# Nanobody mutations against an HTH cro/C1-type domain-containing protein

The target is an HTH cro/C1-type domain-containing protein from Christensenella.

Target sequence, possibly a single domain: MVMKKFKLLRLKMYDQDITQEDIAQHIANVLNNTCSISHISDLFNGRSSWRMDEAYAVLDLLKVPHSELHKYFPKDGERSCFVQI

Starting nanobody, numbered sequentially along the chain: DVQLVESGGGSVQAGGSLRLSCAASGKTSSIRRMGWFRQAPGKEREGVAAGATSSDTTYYADSVKGRFTVSLDNAENTVYLQMNSLKPEDTALYYCAASTLPRRDGLRPHIYLYWGQGTQVTVSS

Predicted starting complex, target first:
């Protein structure tokens, strides 16, 4: 079973055909900084913590209200029970 | 945030011309693409024309190639659509849209984050 953090976020991205590369590009352009693919991978796998400005930028890209932050960015990314090893 | 305001819509006879304008304001430095979409009643919203802010790359729907020209004025954060040789089938609500994504598939509506309210174009025979 593979554990997947941020299940609802990943589903929302899939539904809108938004990739992790798109997330990185969006964050870099909105926050005027560098955002590498490896940084995004670290965030999605829980090796690094999301900053609040990064999380809000992602919600903007996905057209999700900021009031739903905790739904998509729960504490520790809330792993799926369908994780495959 | 980014706000988009369209202008230039109206009614015209077939064969005529219109020029649409869309001014962006707010956090415009994040914009990487601007473009035009349209939606006729009962149809899906479709891409018409788009351009990138960092290159001369442009995209056109096949139905408008040779008749419509998109251009960007990066200094004014404004996109234009020159529409020539208009046909009744061009009748639609025209939307300005902007994206923070530099992707090459520039006529797909879901990659566009910011949208104007739309301006009506009506072409009579």
């Amino acid at each position: 079973m593979v554990m997947k953090k941020f299940k609802l976020l990943r589903l929302k991205m899939y539904d809108q055909d938004i990739t992790q590369e798109d997330i990185a590009q969006h964050i870099a352009n909105v926050l005027n900084n560098t955002c590498s693919i490896s940084h995004i991978s670290d965030l999605f796998n829980g090796r690094s913590s999301w900053r609040m400005d990064e999380a809000y930028a992602v919600l903007d890209l996905l057209k999700v209200p900021h009031s739903e932050l905790h739904k998509y960015f729960p504490k520790d990314g809330e792993r799926s029970c369908f994780v495959q090893i | 945030d980014v706000q988009l305001v369209e202008s230039g819509g109206g009614s015209v006879q077939a064969g005529g011309s219109l020029r649409l304008s869309c001014a962006a304001s707010g956090k415009t430095s994040s914009i990487r693409r601007m473009g035009w979409f349209r939606q006729a009643p009962g149809k899906e919203r479709e891409g018409v024309a788009a351009g990138a802010t960092s290159s001369d790359t442009t995209y056109y729907a096949d139905s408008v190639k040779g008749r419509f020209t998109v251009s960007l004025d990066n200094a004014e954060n404004t996109v234009y659509l020159q529409m020539n040789s208009l046909k009744p089938e061009d009748t639609a609500l025209y939307y300005c849209a902007a994206s923070t994504l530099p992707r090459r598939d520039g006529l797909r509506p879901h990659i566009y984050l910011y949208w104007g309210q739309g301006t009506q174009v009506t072409v009579s025979s």

All structures and effects on binding described here are computed, not measured.

## S30M and T100Q

Combining S30M in the nanobody's CDR1 with T100Q in CDR3 is predicted to be severely damaging. In the starting design, S30 rests against target V30, while T100 packs against and hydrogen-bonds to target H26, its backbone bonding to target N29. The mutant has no reliable placement on the target. Longer side chains may crowd this helix, but neither mutation can be blamed separately. The starting design remains the incumbent.

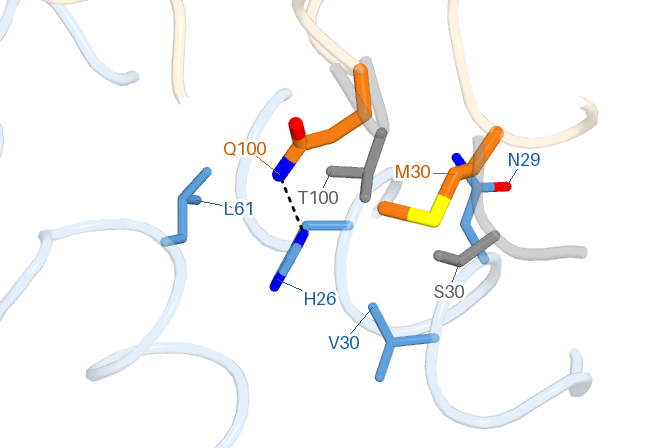
S30M and T100Q are shown with old side chains in gray, new ones in orange, and target H26, N29, V30 and L61 in blue. Only one of the repeated predictions is pictured each time, with dashes for its possible hydrogen bonds; some don't hold up in repeat predictions, and the text doesn't count them.

## R32K

R32K in CDR1 is predicted to be tolerated, with no gain, and is not kept. Arginine lies against target N29 and hydrogen-bonds to it. Lysine keeps the packing without the bond, suggesting that a long, positive side chain is enough here.

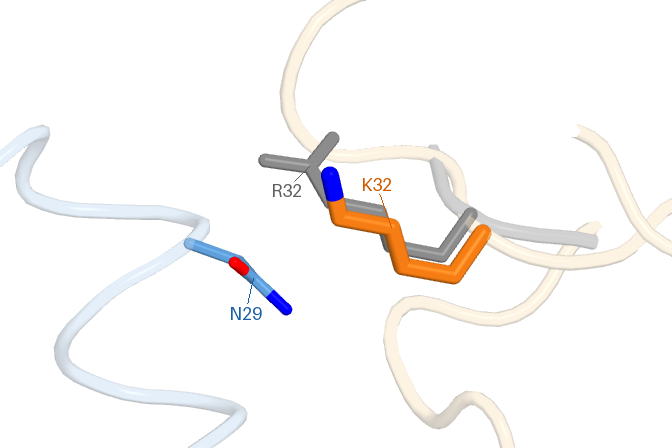
R32K is shown beside target N29.

## R103F

Computed binding goes down with R103F in CDR3, so the incumbent stays. R103 forms salt bridges with target D17 and D22, lies against D22 and hydrogen-bonds to the D17 backbone. The mutant's binding mode is uncertain, but phenylalanine has neither a charge nor a side-chain donor to offer this acidic patch, which probably explains the loss.

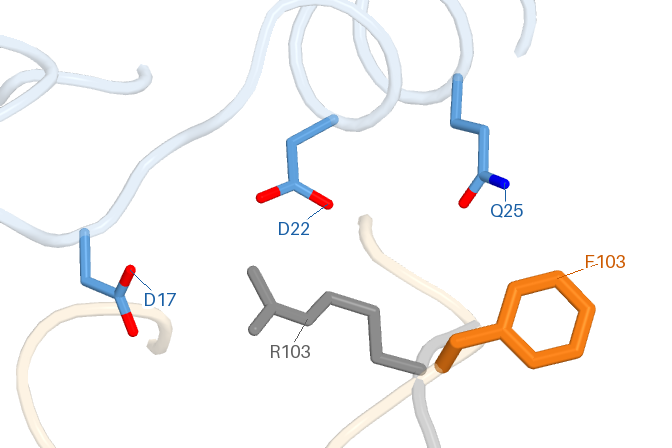
R103F is shown with target D17, D22 and Q25.

## T100L

T100L is expected to reduce affinity sharply and is dropped. Threonine fits against target H26 and hydrogen-bonds to it, whereas the leucine mutant yields no dependable complex. Added bulk, the missing hydroxyl or both could be responsible.

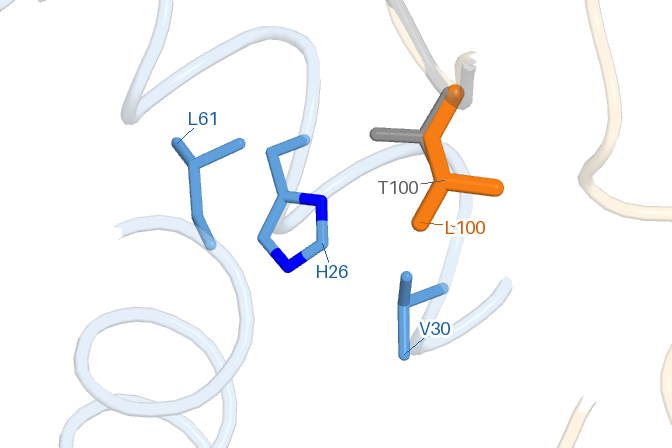
T100L is overlaid on the incumbent's pose beside target H26, V30 and L61.

## L113Y

For L113Y, late in CDR3, the predicted effect is strongly negative, and leucine stays. It nestles against target D60, L61 and K63, where a helix gives way to a loop. Tyrosine's contacts cannot be assigned with confidence, though its large, rigid ring plausibly fits poorly there.

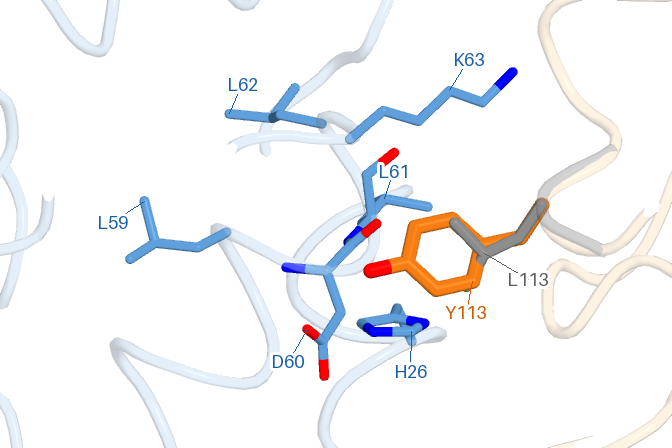
L113Y is overlaid on the incumbent's pose near target H26, D60, L61 and K63.

## Y112D

The CDR3 mutation Y112D is predicted to be highly damaging and is rejected. Y112 hydrogen-bonds to target K63 through its backbone, and the mutant has no well-defined bound position. Aspartate could in principle make the same bond, so that contact does not explain the loss. The ring may instead support the shape of CDR3.

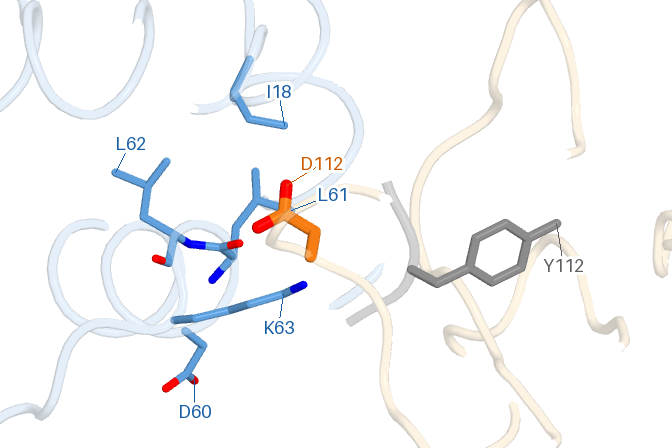
Y112D is overlaid on the incumbent's pose near target I18, D60, L61 and K63.

## R32H

R32H is expected to reduce affinity, leaving the incumbent in place. Arginine reaches target N29 for packing and hydrogen bonding, while the histidine mutant cannot be positioned reliably. Since lysine is tolerated, histidine's shorter reach or largely neutral ring is a likelier cause than loss of the hydrogen bond.

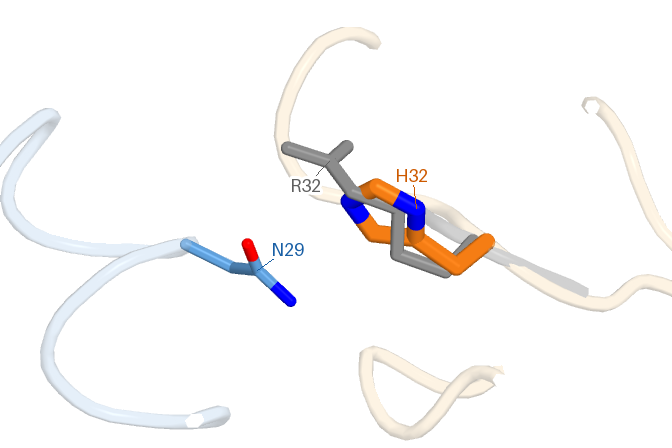
R32H is shown beside target N29.

## L101M and R103K

With L101M and R103K together in CDR3, computed binding goes down steeply, and neither is kept. L101 sits among target D22, H26 and L61, and R103 pairs with target D17 and D22. The mutant's contacts are unresolved. Both mutations preserve general character while changing shape, so fit may matter, but the pair does not show at which position.

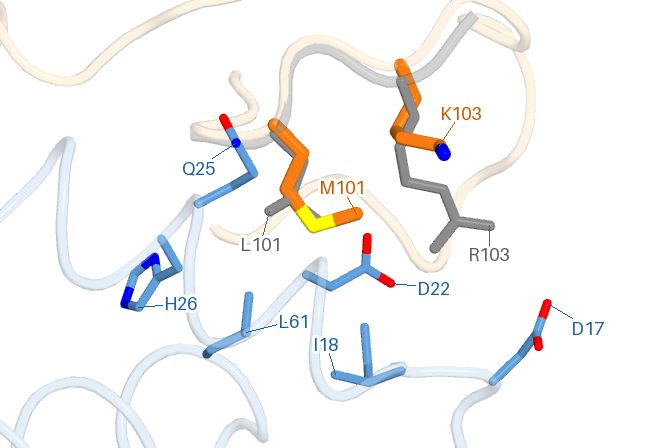
L101M and R103K are overlaid on the incumbent's pose near target D17, D22, H26 and L61.

## L101Y

The predicted effect of L101Y is strongly negative, so the incumbent stands. Leucine links target D22 and H26 with L61, which lies far away in sequence. No trustworthy arrangement emerges for tyrosine, whose ring and hydroxyl may be too much for the space between these helical residues.

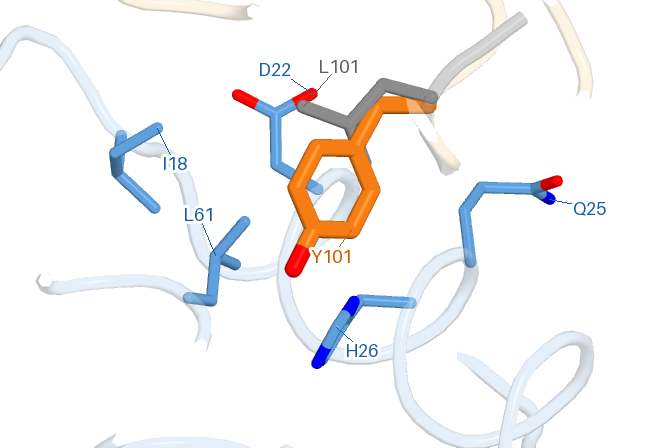
L101Y is overlaid on the incumbent's pose among target I18, D22, Q25, H26 and L61.

## R103K and L113N

Pairing R103K with L113N is expected to reduce affinity greatly, and the pair is discarded. In the incumbent, R103 engages target D17 and D22, and L113 meets target D60, L61 and K63. Where the mutant sits is unclear. Polar asparagine could forfeit leucine's nonpolar packing, but this mutant cannot separate that from any effect of lysine.

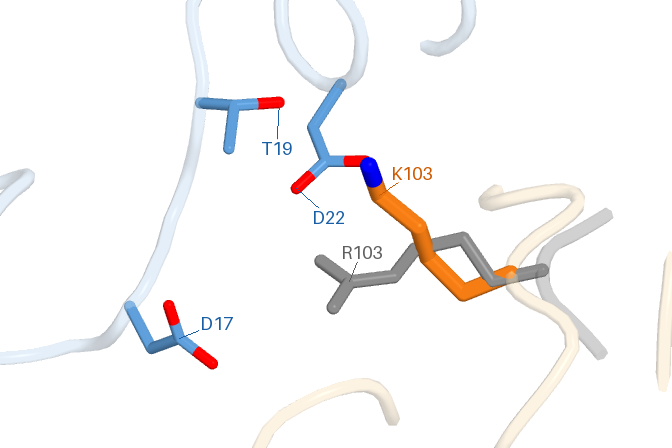
R103K is overlaid on the incumbent's pose beside target D17, T19 and D22.

## S29D

Computed binding is essentially unchanged by S29D in CDR1, which is not adopted. Serine only grazes target N32, and aspartate does the same. The position appears peripheral enough to accept a negative charge.

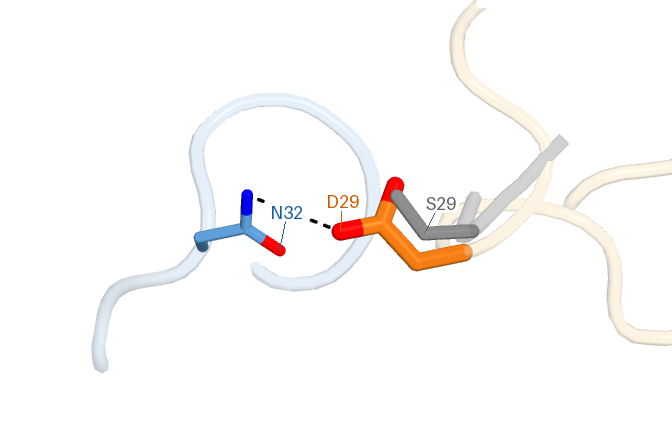
S29D is shown beside target N32.

## T100F

T100F is predicted to be very damaging, and threonine is retained. Its small, polar side chain bonds to target H26, whereas the phenylalanine mutant gives no convincing bound structure. Together with T100L, this suggests a tight site that is poorly served by larger hydrophobic residues.

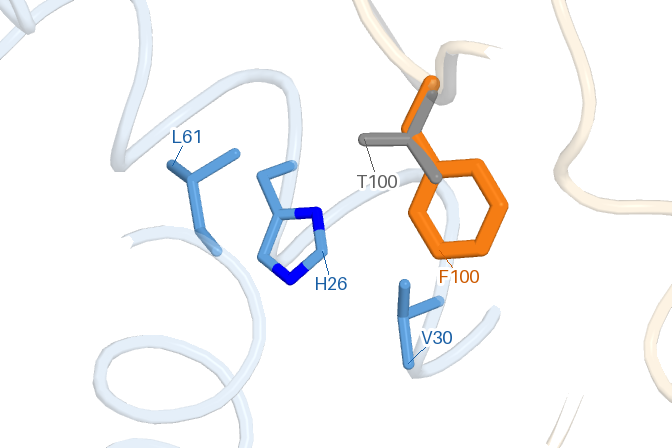
T100F is overlaid on the incumbent's pose beside target H26, V30 and L61.

## P109R and H110N

Together, P109R and H110N in CDR3 are expected to enhance affinity, and this mutant becomes the incumbent. Beforehand, P109 only brushes target K63, and H110 skims target Q16, D17 and K63. Afterward, the N110 backbone hydrogen-bonds to K63, the Y112 backbone loses its bond to that residue, and R109 makes no lasting target contact. Removing proline or shrinking histidine may let the loop settle differently, but the gain belongs to the pair.

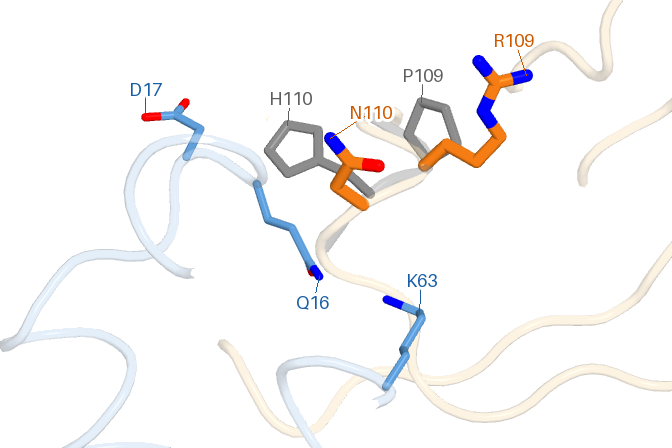
P109R and H110N are shown with target Q16, D17 and K63.

## R32H on the P109R and H110N background

On the new incumbent, R32H again has a negative predicted effect and is left out. Arginine's packing and hydrogen bond with target N29 disappear, and histidine finds no persistent partner on the target. This supports the inference that the position needs reach.

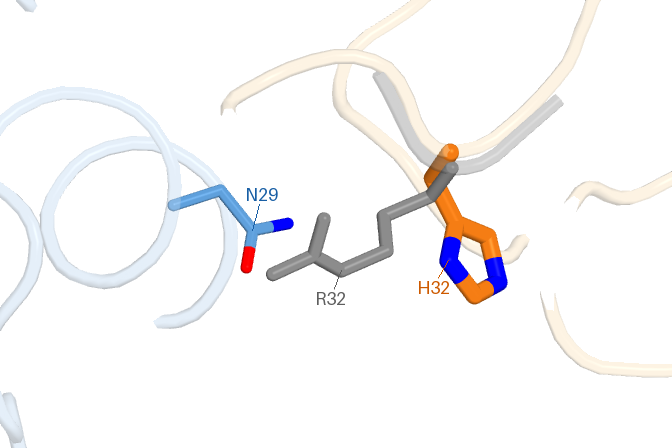
R32H is shown with target N29.

## L113I

Computed binding goes up with L113I, which joins the incumbent. In this background leucine leans on target D60, while isoleucine lies against target L61 and K63. Moving the branch closer to the backbone preserves size and hydrophobicity, and seems to direct the side chain from an acidic residue toward more suitable nonpolar surface.

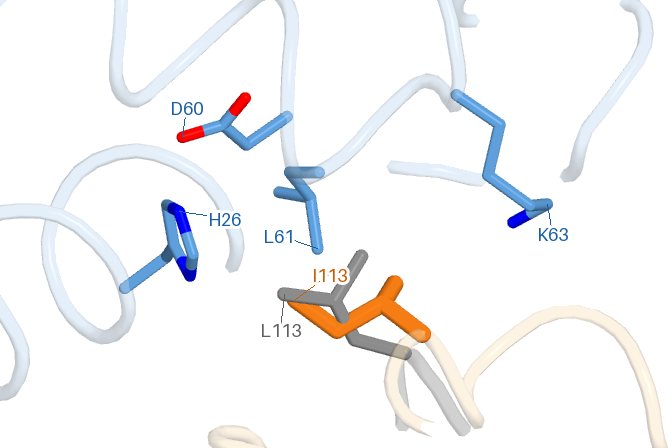
L113I is shown with target H26, D60, L61 and K63.

## P102T

P102T in CDR3 is predicted to be advantageous and is carried forward. The incumbent's proline makes only glancing contact with target Q25, whereas threonine hydrogen-bonds to it through both backbone and side chain. Threonine brings a hydroxyl and a backbone NH that proline lacks, both suited to a glutamine amide.

Nearby, binder L101 gains packing against target Q25, and binder R103 against target E21 and Q25. Binder D1 no longer sits near the like charge of target D60, although binder K27 loses a hydrogen bond to the target V30 backbone. The benefit may therefore include a wider adjustment of the interface.

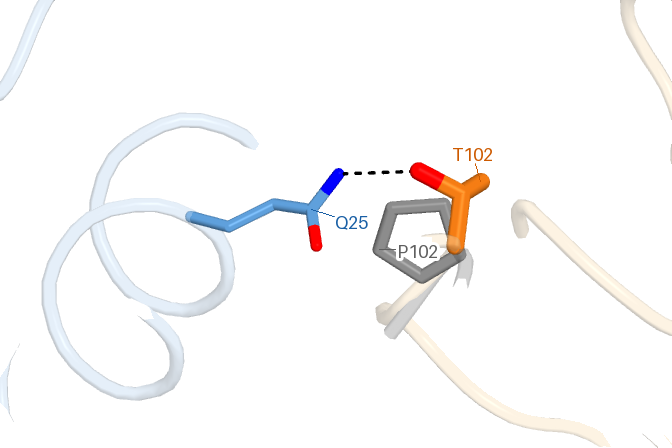
P102T is shown beside target Q25.

## R33Q

The predicted effect of R33Q in CDR1 is neutral, so the incumbent holds. Neither side chain consistently touches the target, yet contacts shift elsewhere. Binder R103 gains a salt bridge to target D17 and a hydrogen bond to its backbone, but stops packing against E21 and Q25. Binder T102 loses its side-chain bond to Q25, and binder D105 approaches the like charge of D17. These changes may roughly cancel.

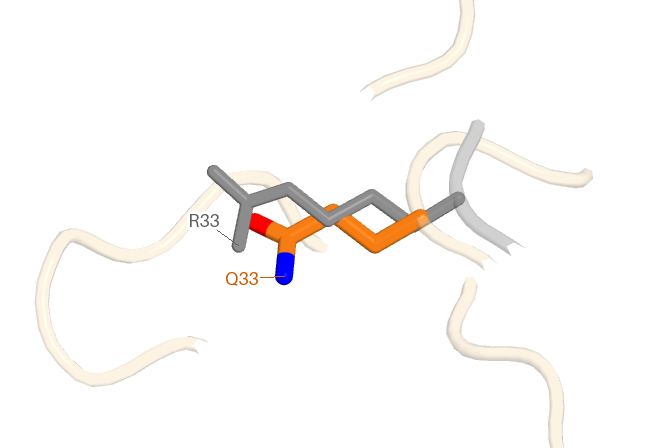
R33Q is shown with no target residue close enough to draw.

## R103K

Alone, R103K is predicted to be tolerated without benefit, and arginine stays. In this incumbent, R103 forms salt bridges with target E21 and D22 and lies along E21 and Q25. Lysine keeps the D22 bridge, packs against that residue and hydrogen-bonds to the target D17 backbone. Given the loss with phenylalanine, positive charge looks like the main requirement. That casts suspicion on L101M and L113N in the earlier pairs, though their background differs.

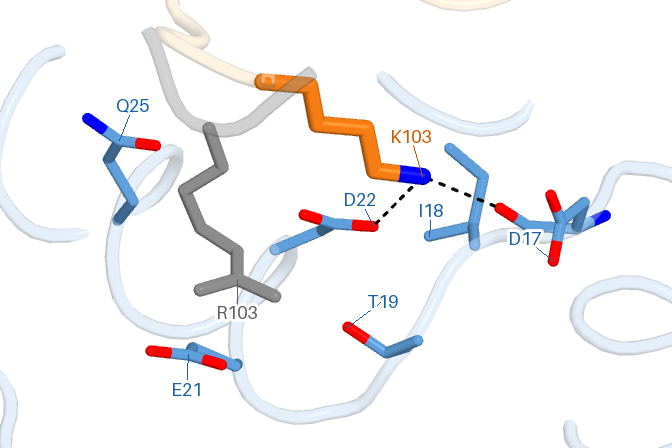
R103K is shown with target D17, I18, T19, E21, D22 and Q25.

## The design with P102T, P109R, H110N and L113I

The best design overall carries P102T, P109R, H110N and L113I. Its computed binding is far better than that of the start, and its interface is predicted with moderate confidence.

Final sequence: DVQLVESGGGSVQAGGSLRLSCAASGKTSSIRRMGWFRQAPGKEREGVAAGATSSDTTYYADSVKGRFTVSLDNAENTVYLQMNSLKPEDTALYYCAASTLTRRDGLRRNIYIYWGQGTQVTVSS

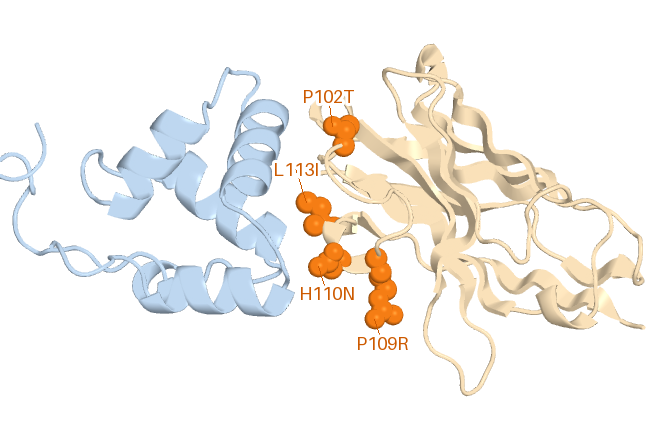
The whole final complex is shown with the target in pale blue, the binder in pale orange and side chains that differ from the start as orange spheres.

## What this target wants from a binder

The predictions favor an interface carried mainly by CDR3, with compact side chains along the target helix spanning E21 to V30. Binder T100 and T102 provide small hydrogen-bonding partners for target H26 and Q25, respectively. Binder L101 and I113 provide branched aliphatic surface against target L61, with L101 also meeting D22, Q25 and H26. In CDR1, S30 rests against target V30, and position 32 does best with arginine or lysine reaching target N29.

They also favor positive charge opposite target D17, E21 and D22. Either arginine or lysine serves at binder position 103. In the final model, binder R104 forms salt bridges with D17 and D22, and binder R108 with D17, though neither is tested by mutation. Binder N110 bonds to the target Q16 backbone and, through its own backbone, to K63, and is best kept alongside R109 because the two are tested only together.

The predictions argue against large hydrophobic residues at binder position 100, aromatic replacements at 101, 103 and 113, histidine at 32 and aspartate at 112. Binder positions 29 and 33 accept the mutations tried, with no predicted gain.